The starting design was a 70-residue minibinder set against an anti-sigma-factor antagonist from Streptomyces.

Target sequence: MISAVPSPDDAEPPAAVPVVAEFERSGCWVVQAQGALDSDTVDPLYLAMWQAAACHDVVVLDAGAVTFGDSSFLGLLIQVHQQTRLRIAAPGTALRRLFSMAGVDAVLECHPTLEEALAAPR

Starting binder: SAFKEAARSLIFINRLLFKIIVEGPYSRKTKEYAAEAMQNNYERYLEEGLEELAKEQLELKDDFEKRAFN

Computed backbone of the complex, before any changes:
């Protein structure tokens, strides 16, 4: 009797988990994200950040491992910004360029490092 | 093109940003920064030959300025 096990060649590679970790530090709730964030992958981050915004006065998105973002990601950031004080930590060059082109850096609080985002005055 | 689709998405984001900034307690400096970003995008779309999207972006910028600085 042979069970129907998918072959390795048919298996989808393990999906990168968009949310690596969540933790409290320095009075802030930190959501650590990774990978390419688009309409196909953004939902777990959306849920985590929306829940964080409902429970915490300051939410820090650690974006240091985020390699790509699109309008789904930008829309998420705008929505969380309206609900709580959102800080973006360590956005890479691609994200900073996206923010500037979209003009969202007019309202988003960005810091070059997680440590700076945590140390910023309330 | 990929740039054309990106431009369409950025205009959508600018519509959301417009509403937030006009309705919220944002400073004149923030409003000026947003208007400059919209102007830069208009010029970029025009340079890339995206005339319909450039027109749409310019109309959005003009509407924003009328409501943000009245």
């Amino acid at each position: 009797m042979i069970s129907a096990v998918p072959s390795p060649d048919d298996a989808e590679p393990p999906a990168a988990v968009p949310v690596v970790a969540e933790f409290e530090r320095s009075g802030c709730w930190v959501v650590q994200a990774q990978g390419a964030l688009d309409s196909d992958t953004v939902d777990p981050l959306y849920l985590a950040m929306w829940q964080a915004a409902a429970c915490h006065d300051v939410v820090v998105l650690d974006a240091g491992a985020v390699t790509f973002g699109d309008s789904s990601f930008l829309g998420l950031l705008i929505q969380v910004h309206q609900q709580t004080r959102l800080r973006i930590a360590a956005p890479g060059t691609a994200l900073r360029r996206l923010f500037s082109m979209a003009g969202v850096d007019a309202v988003l609080e960005c810091h070059p490092t997680l440590e700076e985002a945590l140390a910023a005055p309330r | 093109s990929a740039f054309k689709e990106a431009a369409r998405s950025l205009i959508f984001i600018n519509r959301l940003l417009f509403k937030i900034i006009v309705e919220g307690p944002y400073s004149r400096k923030t409003k000026e920064y947003a208007a400059e970003a919209m102007q830069n995008n208009y010029e970029r779309y025009l340079e890339e030959g995206l005339e319909e999207l450039a027109k749409e972006q310019l109309e959005l910028k003009d509407d924003f300025e009328k409501r943000a600085f009245n």

All structures and binding effects described here came from computation, not from experiment.

Two binder helices met the target, largely along its stretch from M101 to V107. On the first, L10, N14, L17 and I21 followed that stretch, while I13 and I20 reached the target's helical surface between S71 and Q82. The binder's Y26 met target H81 and V107 from a loop. On the second helix, T30 and Y33 lay against target A106, and N41 and R44 against target M101.

## Step 1: position 26

The first mutation was Y to L at position 26, where the tyrosine hydrogen-bonded to target H81 and rested against target V107. By the model, the variant was far less likely to bind than the start. It had no reliable pose, perhaps because leucine offers neither the ring nor the hydroxyl.

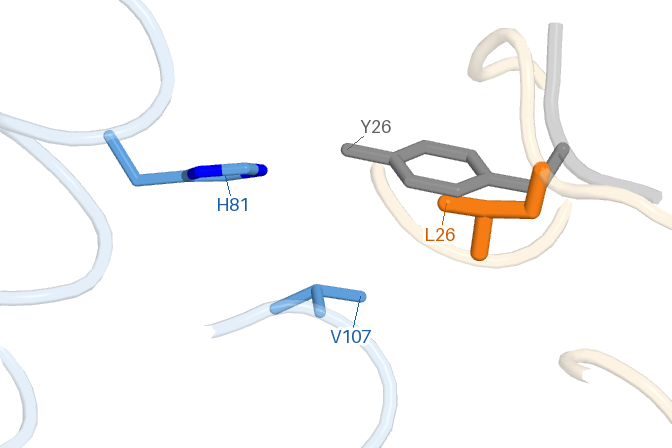
Y to L at position 26, overlaid on the earlier pose, with the old side chain gray, the new one orange and target H81 and V107 blue. Only one of the repeated predictions is pictured each time, with dashes for its possible hydrogen bonds; the discussion ignores those that don't recur across predictions.

## Step 2: position 14

N to W at position 14 replaced a hydrogen bond partner for the backbone of target A102. Predicted binding became far less likely, and the binder could not be placed with confidence. A bulky indole probably does not fit where a small amide approached the main chain.

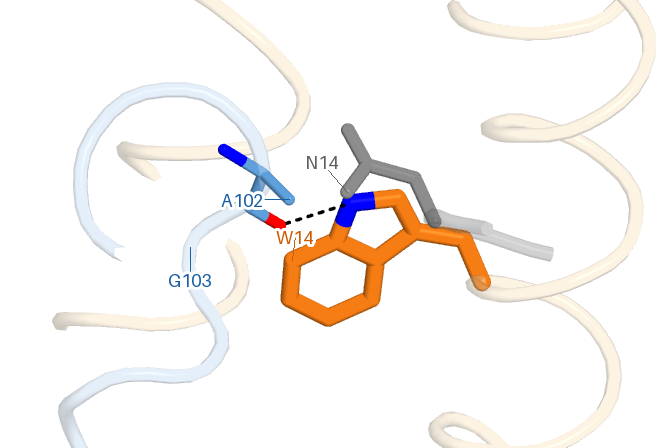
N to W at position 14, beside target A102 and G103.

## Step 3: position 30

T to V at position 30 altered a residue resting on target A106. The model rated this variant less likely to bind and left its placement uncertain. Valine is shaped like threonine but has a methyl for the hydroxyl, which suggests that the polar group mattered.

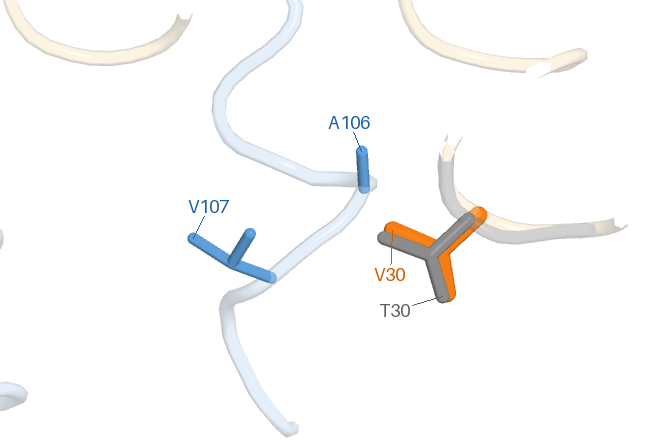
T to V at position 30, with target A106 and V107.

## Step 4: position 17

L to Y at position 17 changed a leucine nestled against target G103, V104 and V107. Binding was far less likely in the model, with no dependable arrangement of the two chains. Tyrosine may be too long and polar for this nonpolar patch.

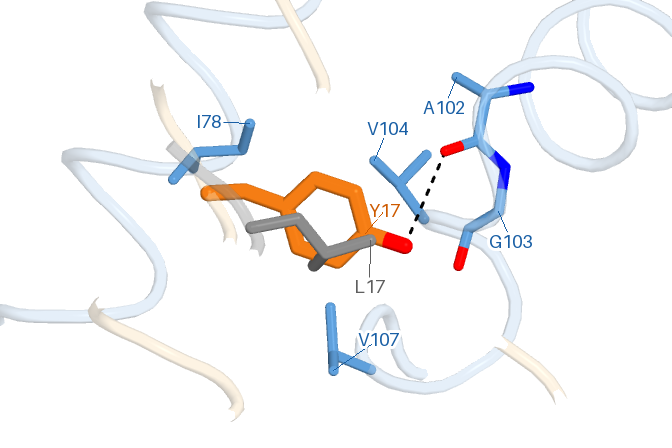
L to Y at position 17, among target I78, G103, V104 and V107.

## Step 5: position 41

N to D at position 41 replaced the amide hydrogen-bonded to the backbone of target M101. The variant was computed to be far less likely to bind, and no clear pose emerged. Aspartate keeps the size but is charged and cannot donate a hydrogen bond, a likely problem if the partner is a carbonyl.

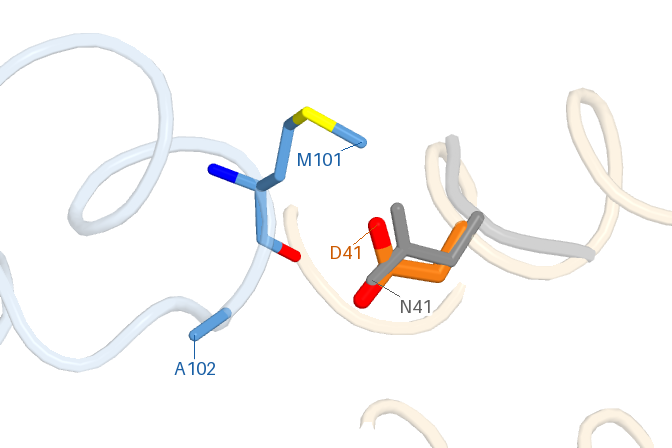
N to D at position 41, overlaid on the earlier pose by target M101 and A102.

## Step 6: position 41

N to Y at position 41 changed the same link to target M101. Again the model made binding far less likely and gave no trustworthy complex. Tyrosine can donate a hydrogen bond, but its hydroxyl presumably sits too far out to stand in for asparagine.

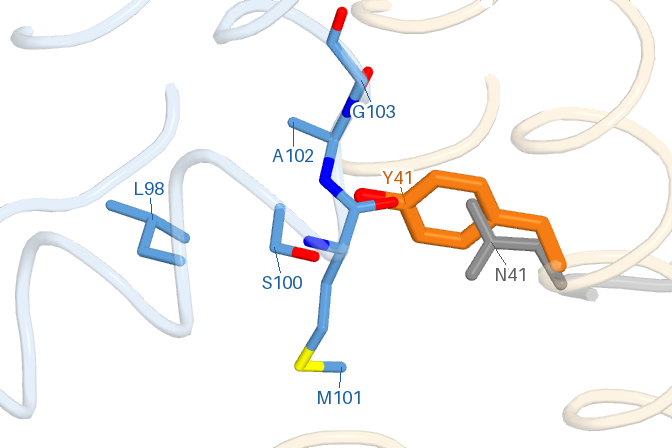
N to Y at position 41, overlaid on the earlier pose near target L98, S100 and M101.

## Step 7: position 10

L to W at position 10 enlarged the side chain lying against target M101 and A102. This left the design less likely to bind, by the model, and its contacts unresolved. Both residues are hydrophobic, so size or shape was the likelier difficulty.

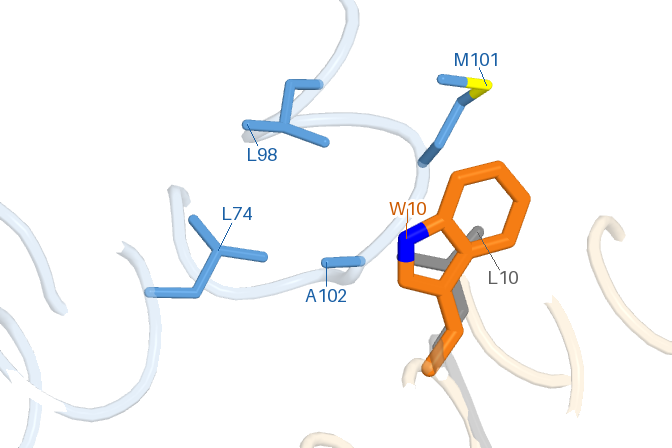
L to W at position 10, with target L74, L98, M101 and A102.

## Step 8: position 37

A to Q at position 37 lengthened a residue that only grazed target S100 and G103. The model found binding about as likely as before. Q37 made fuller contact with target G103, apparently to little benefit, and the start remained the current lead.

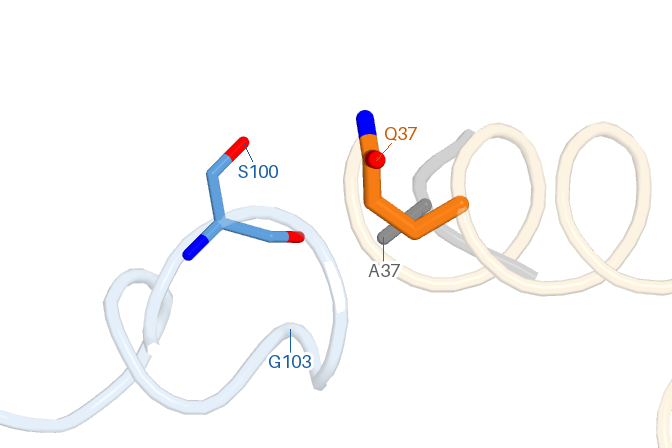
A to Q at position 37, next to target S100 and G103.

## Step 9: position 9

S to Y at position 9 put a ring where serine lightly brushed target S71. The variant was predicted to be far less likely to bind and lacked a convincing pose. The light contact may have concealed a space too tight for an aromatic group.

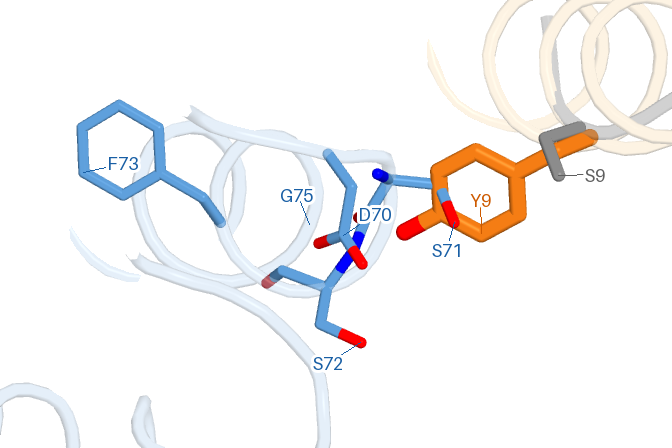
S to Y at position 9, overlaid on the earlier pose near target D70, S71 and S72.

## Step 10: position 33

Y to R at position 33 replaced a tyrosine that hydrogen-bonded to target D105 and leaned on both it and A106. By the model, this design was more likely to bind, and it became the current lead. R33 kept the contact with target A106 and hydrogen-bonded to the backbone of D105. A flexible, positively charged donor plausibly suits the surroundings of that acidic residue.

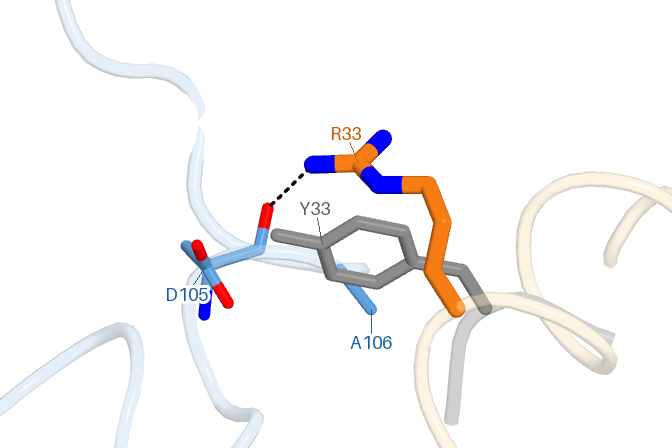
Y to R at position 33, facing target D105 and A106.

## Step 11: position 10

L to R at position 10 brought a charge to the binder's contact with target M101 and A102. Modelled binding was far less likely than for the current lead, with no settled pose. Burying a long, charged side chain against these nonpolar residues was probably costly.

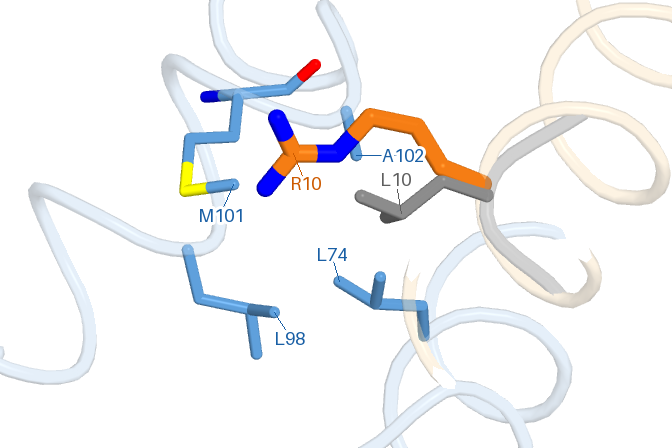
L to R at position 10, overlaid on the earlier pose with target L74, L98, M101 and A102.

## Step 12: position 41

N to K at position 41 exchanged the amide at the target's M101 backbone for an amine. The model judged binding far less likely and could not position the binder reliably. Together with aspartate and tyrosine, lysine pointed to a need for a short, neutral donor here.

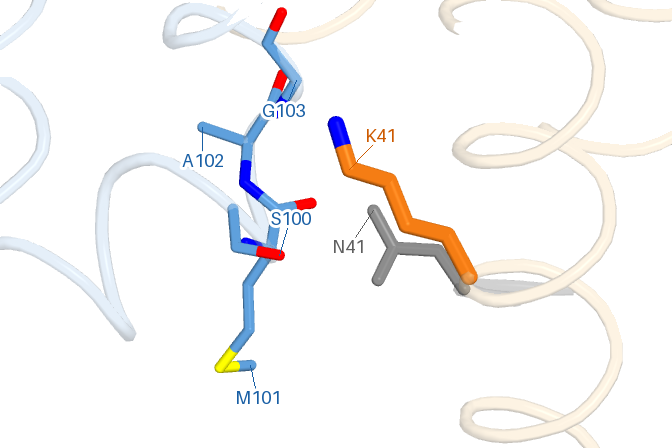
N to K at position 41, overlaid on the earlier pose along target S100 to G103.

## Step 13: position 21

I to F at position 21 changed a residue in contact with target V107. The result was far less likely to bind, according to the model. No firm pose was available to show why, though a rigid ring might crowd a spot that accommodated isoleucine.

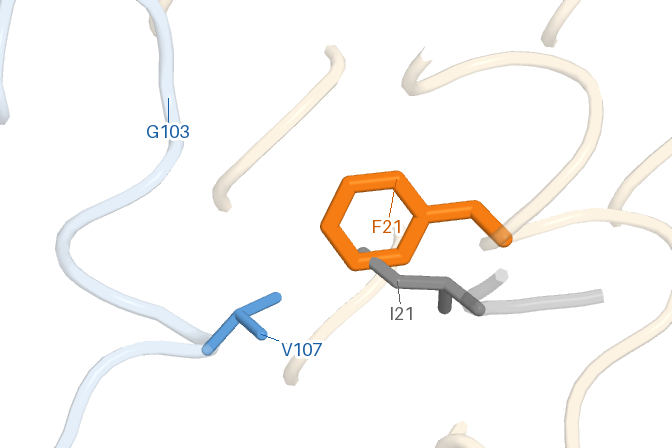
I to F at position 21, near target G103 and V107.

## Step 14: position 34

A to L at position 34 enlarged an alanine that just reached target A106. The model found this variant far more likely to bind, so L34 joined R33 in the current lead.

The leucine itself only skimmed target A102, G103 and A106. Elsewhere, binder L17 gained contact with target I78 and lost it with V107, while binder R33 traded its bond to the target's D105 backbone for bonds to the side chain and backbone of S100. Leucine's own contacts hardly explain so large an effect; it may have filled space between the helices and adjusted how they sat.

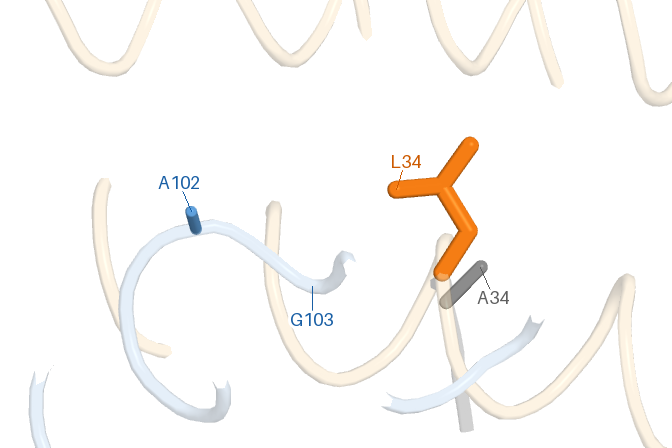
A to L at position 34, beside target A102 and G103.

## Step 15: position 13

I to T at position 13 altered a side chain that by now lay against target S71, L74 and I78. Binding became less likely in the prediction. T13 retained only target L74, suggesting that a smaller, more polar residue covered this largely hydrophobic surface less well.

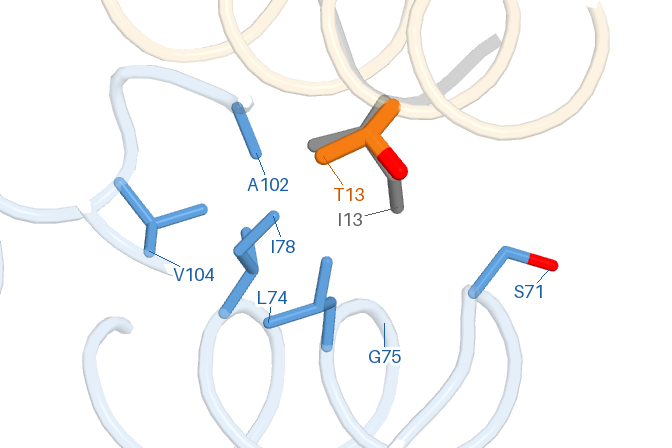
I to T at position 13, opposite target S71, L74 and I78.

## Step 16: position 30

T to S at position 30 removed a methyl from the residue resting on target A106. The design was more likely to bind, by the model, and S30 was carried forward. Serine hydrogen-bonded to the backbone of target A106, binder L17 regained target V107, and binder R33 settled against target D105. As with the valine variant, the hydroxyl seemed to matter, and losing the methyl may have let it approach the backbone.

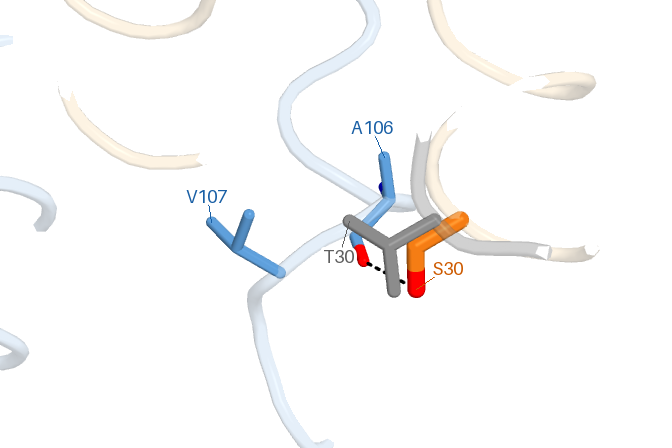
T to S at position 30, by target A106 and V107.

## Step 17: position 34

L to I at position 34 reshaped the side chain skimming target A102, G103 and A106. The model made this isomer far less likely to bind than the current lead. I34 pressed on target A106, and binder R33 no longer lay against target D105. Branching next to the backbone may have disturbed the fit that leucine allowed.

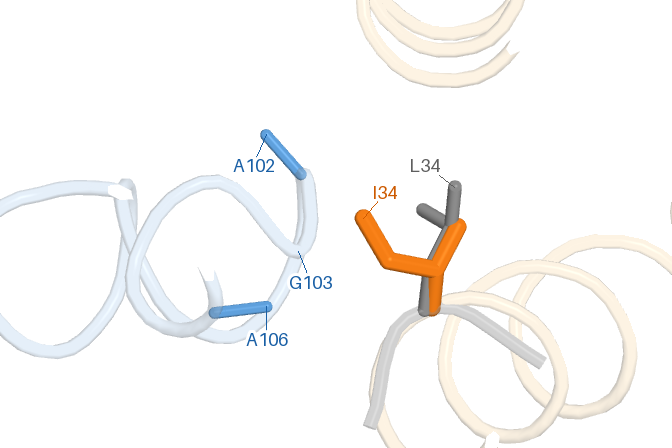
L to I at position 34, with target A102, G103 and A106.

## Step 18: position 17

L to A at position 17 shortened a residue spanning target I78, G103, V104 and V107. Computed binding was far less likely. A17 scarcely reached target V107, and binder I13 lost target I78. New contacts from binder I20 to target H81 and V107, and from binder L34 to target G103, did not compensate. Alanine probably underfilled the space that tyrosine had overfilled.

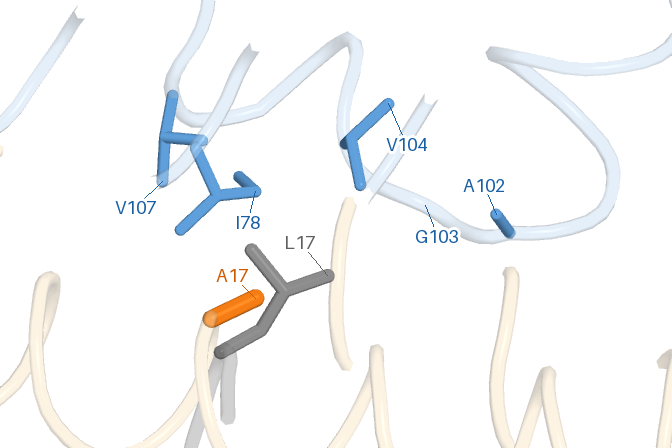
L to A at position 17, amid target I78, G103, V104 and V107.

## Step 19: position 26

Y to V at position 26 replaced the loop residue that hydrogen-bonded to target H81 and touched target V107. The variant was less likely to bind in the model and was set aside. V26 made no lasting contact with the target. Like leucine, it presumably lacked the reach and the hydroxyl to bridge those two residues.

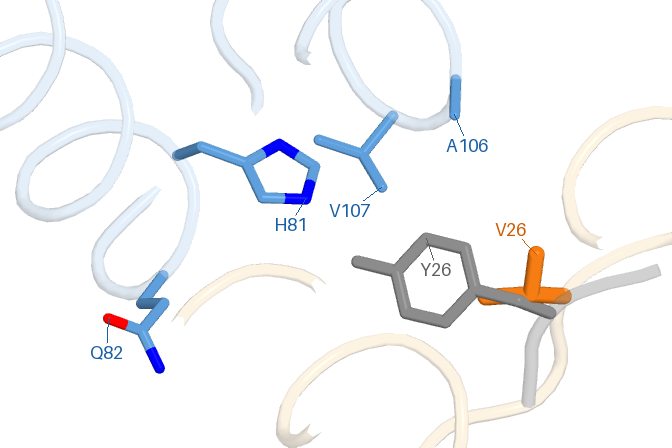
Y to V at position 26, near target H81, Q82, A106 and V107.

## The resulting design and what the predictions favor

The best design carried Y to R at position 33, A to L at position 34 and T to S at position 30. By the model, it was far more likely to bind than the start, and its interface was predicted with confidence. That interface included a salt bridge from binder R33 to target D105 and a hydrogen bond from binder S9 to target S71.

Final binder: SAFKEAARSLIFINRLLFKIIVEGPYSRKSKERLAEAMQNNYERYLEEGLEELAKEQLELKDDFEKRAFN

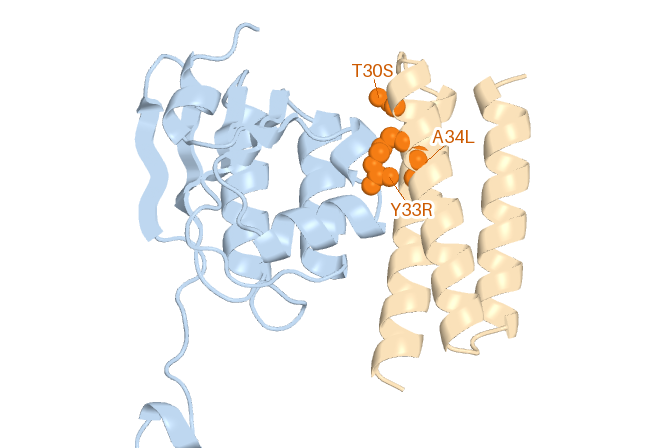
The whole final complex, with the target pale blue, the binder pale orange and the side chains that differ from the start as orange spheres.

The predictions favor a row of medium-sized aliphatic side chains on the binder's first helix: L10 against target M101 and A102, I13 against target L74 and I78, L17 across target I78, G103, V104 and V107, and I21 against target V107. Around this row they favor small, neutral groups that hydrogen-bond to the target's backbone, with N14 at target A102, S30 at target A106 and N41 at target M101. They also prefer tyrosine at binder position 26 to reach target H81, arginine at 33 to engage target S100 and D105, and leucine at 34 over either alanine or isoleucine.

In the binder, the predictions argue against aromatic rings at positions 9, 10, 14, 17, 21 and 41, a positive charge at 10, either charge at 41, smaller side chains at 13, 17 and 26, and loss of the hydroxyl at 30. Light contact was a poor guide to tolerance: position 37 accepted glutamine with little predicted effect, whereas mutations at 9 and 34 shifted predicted binding greatly.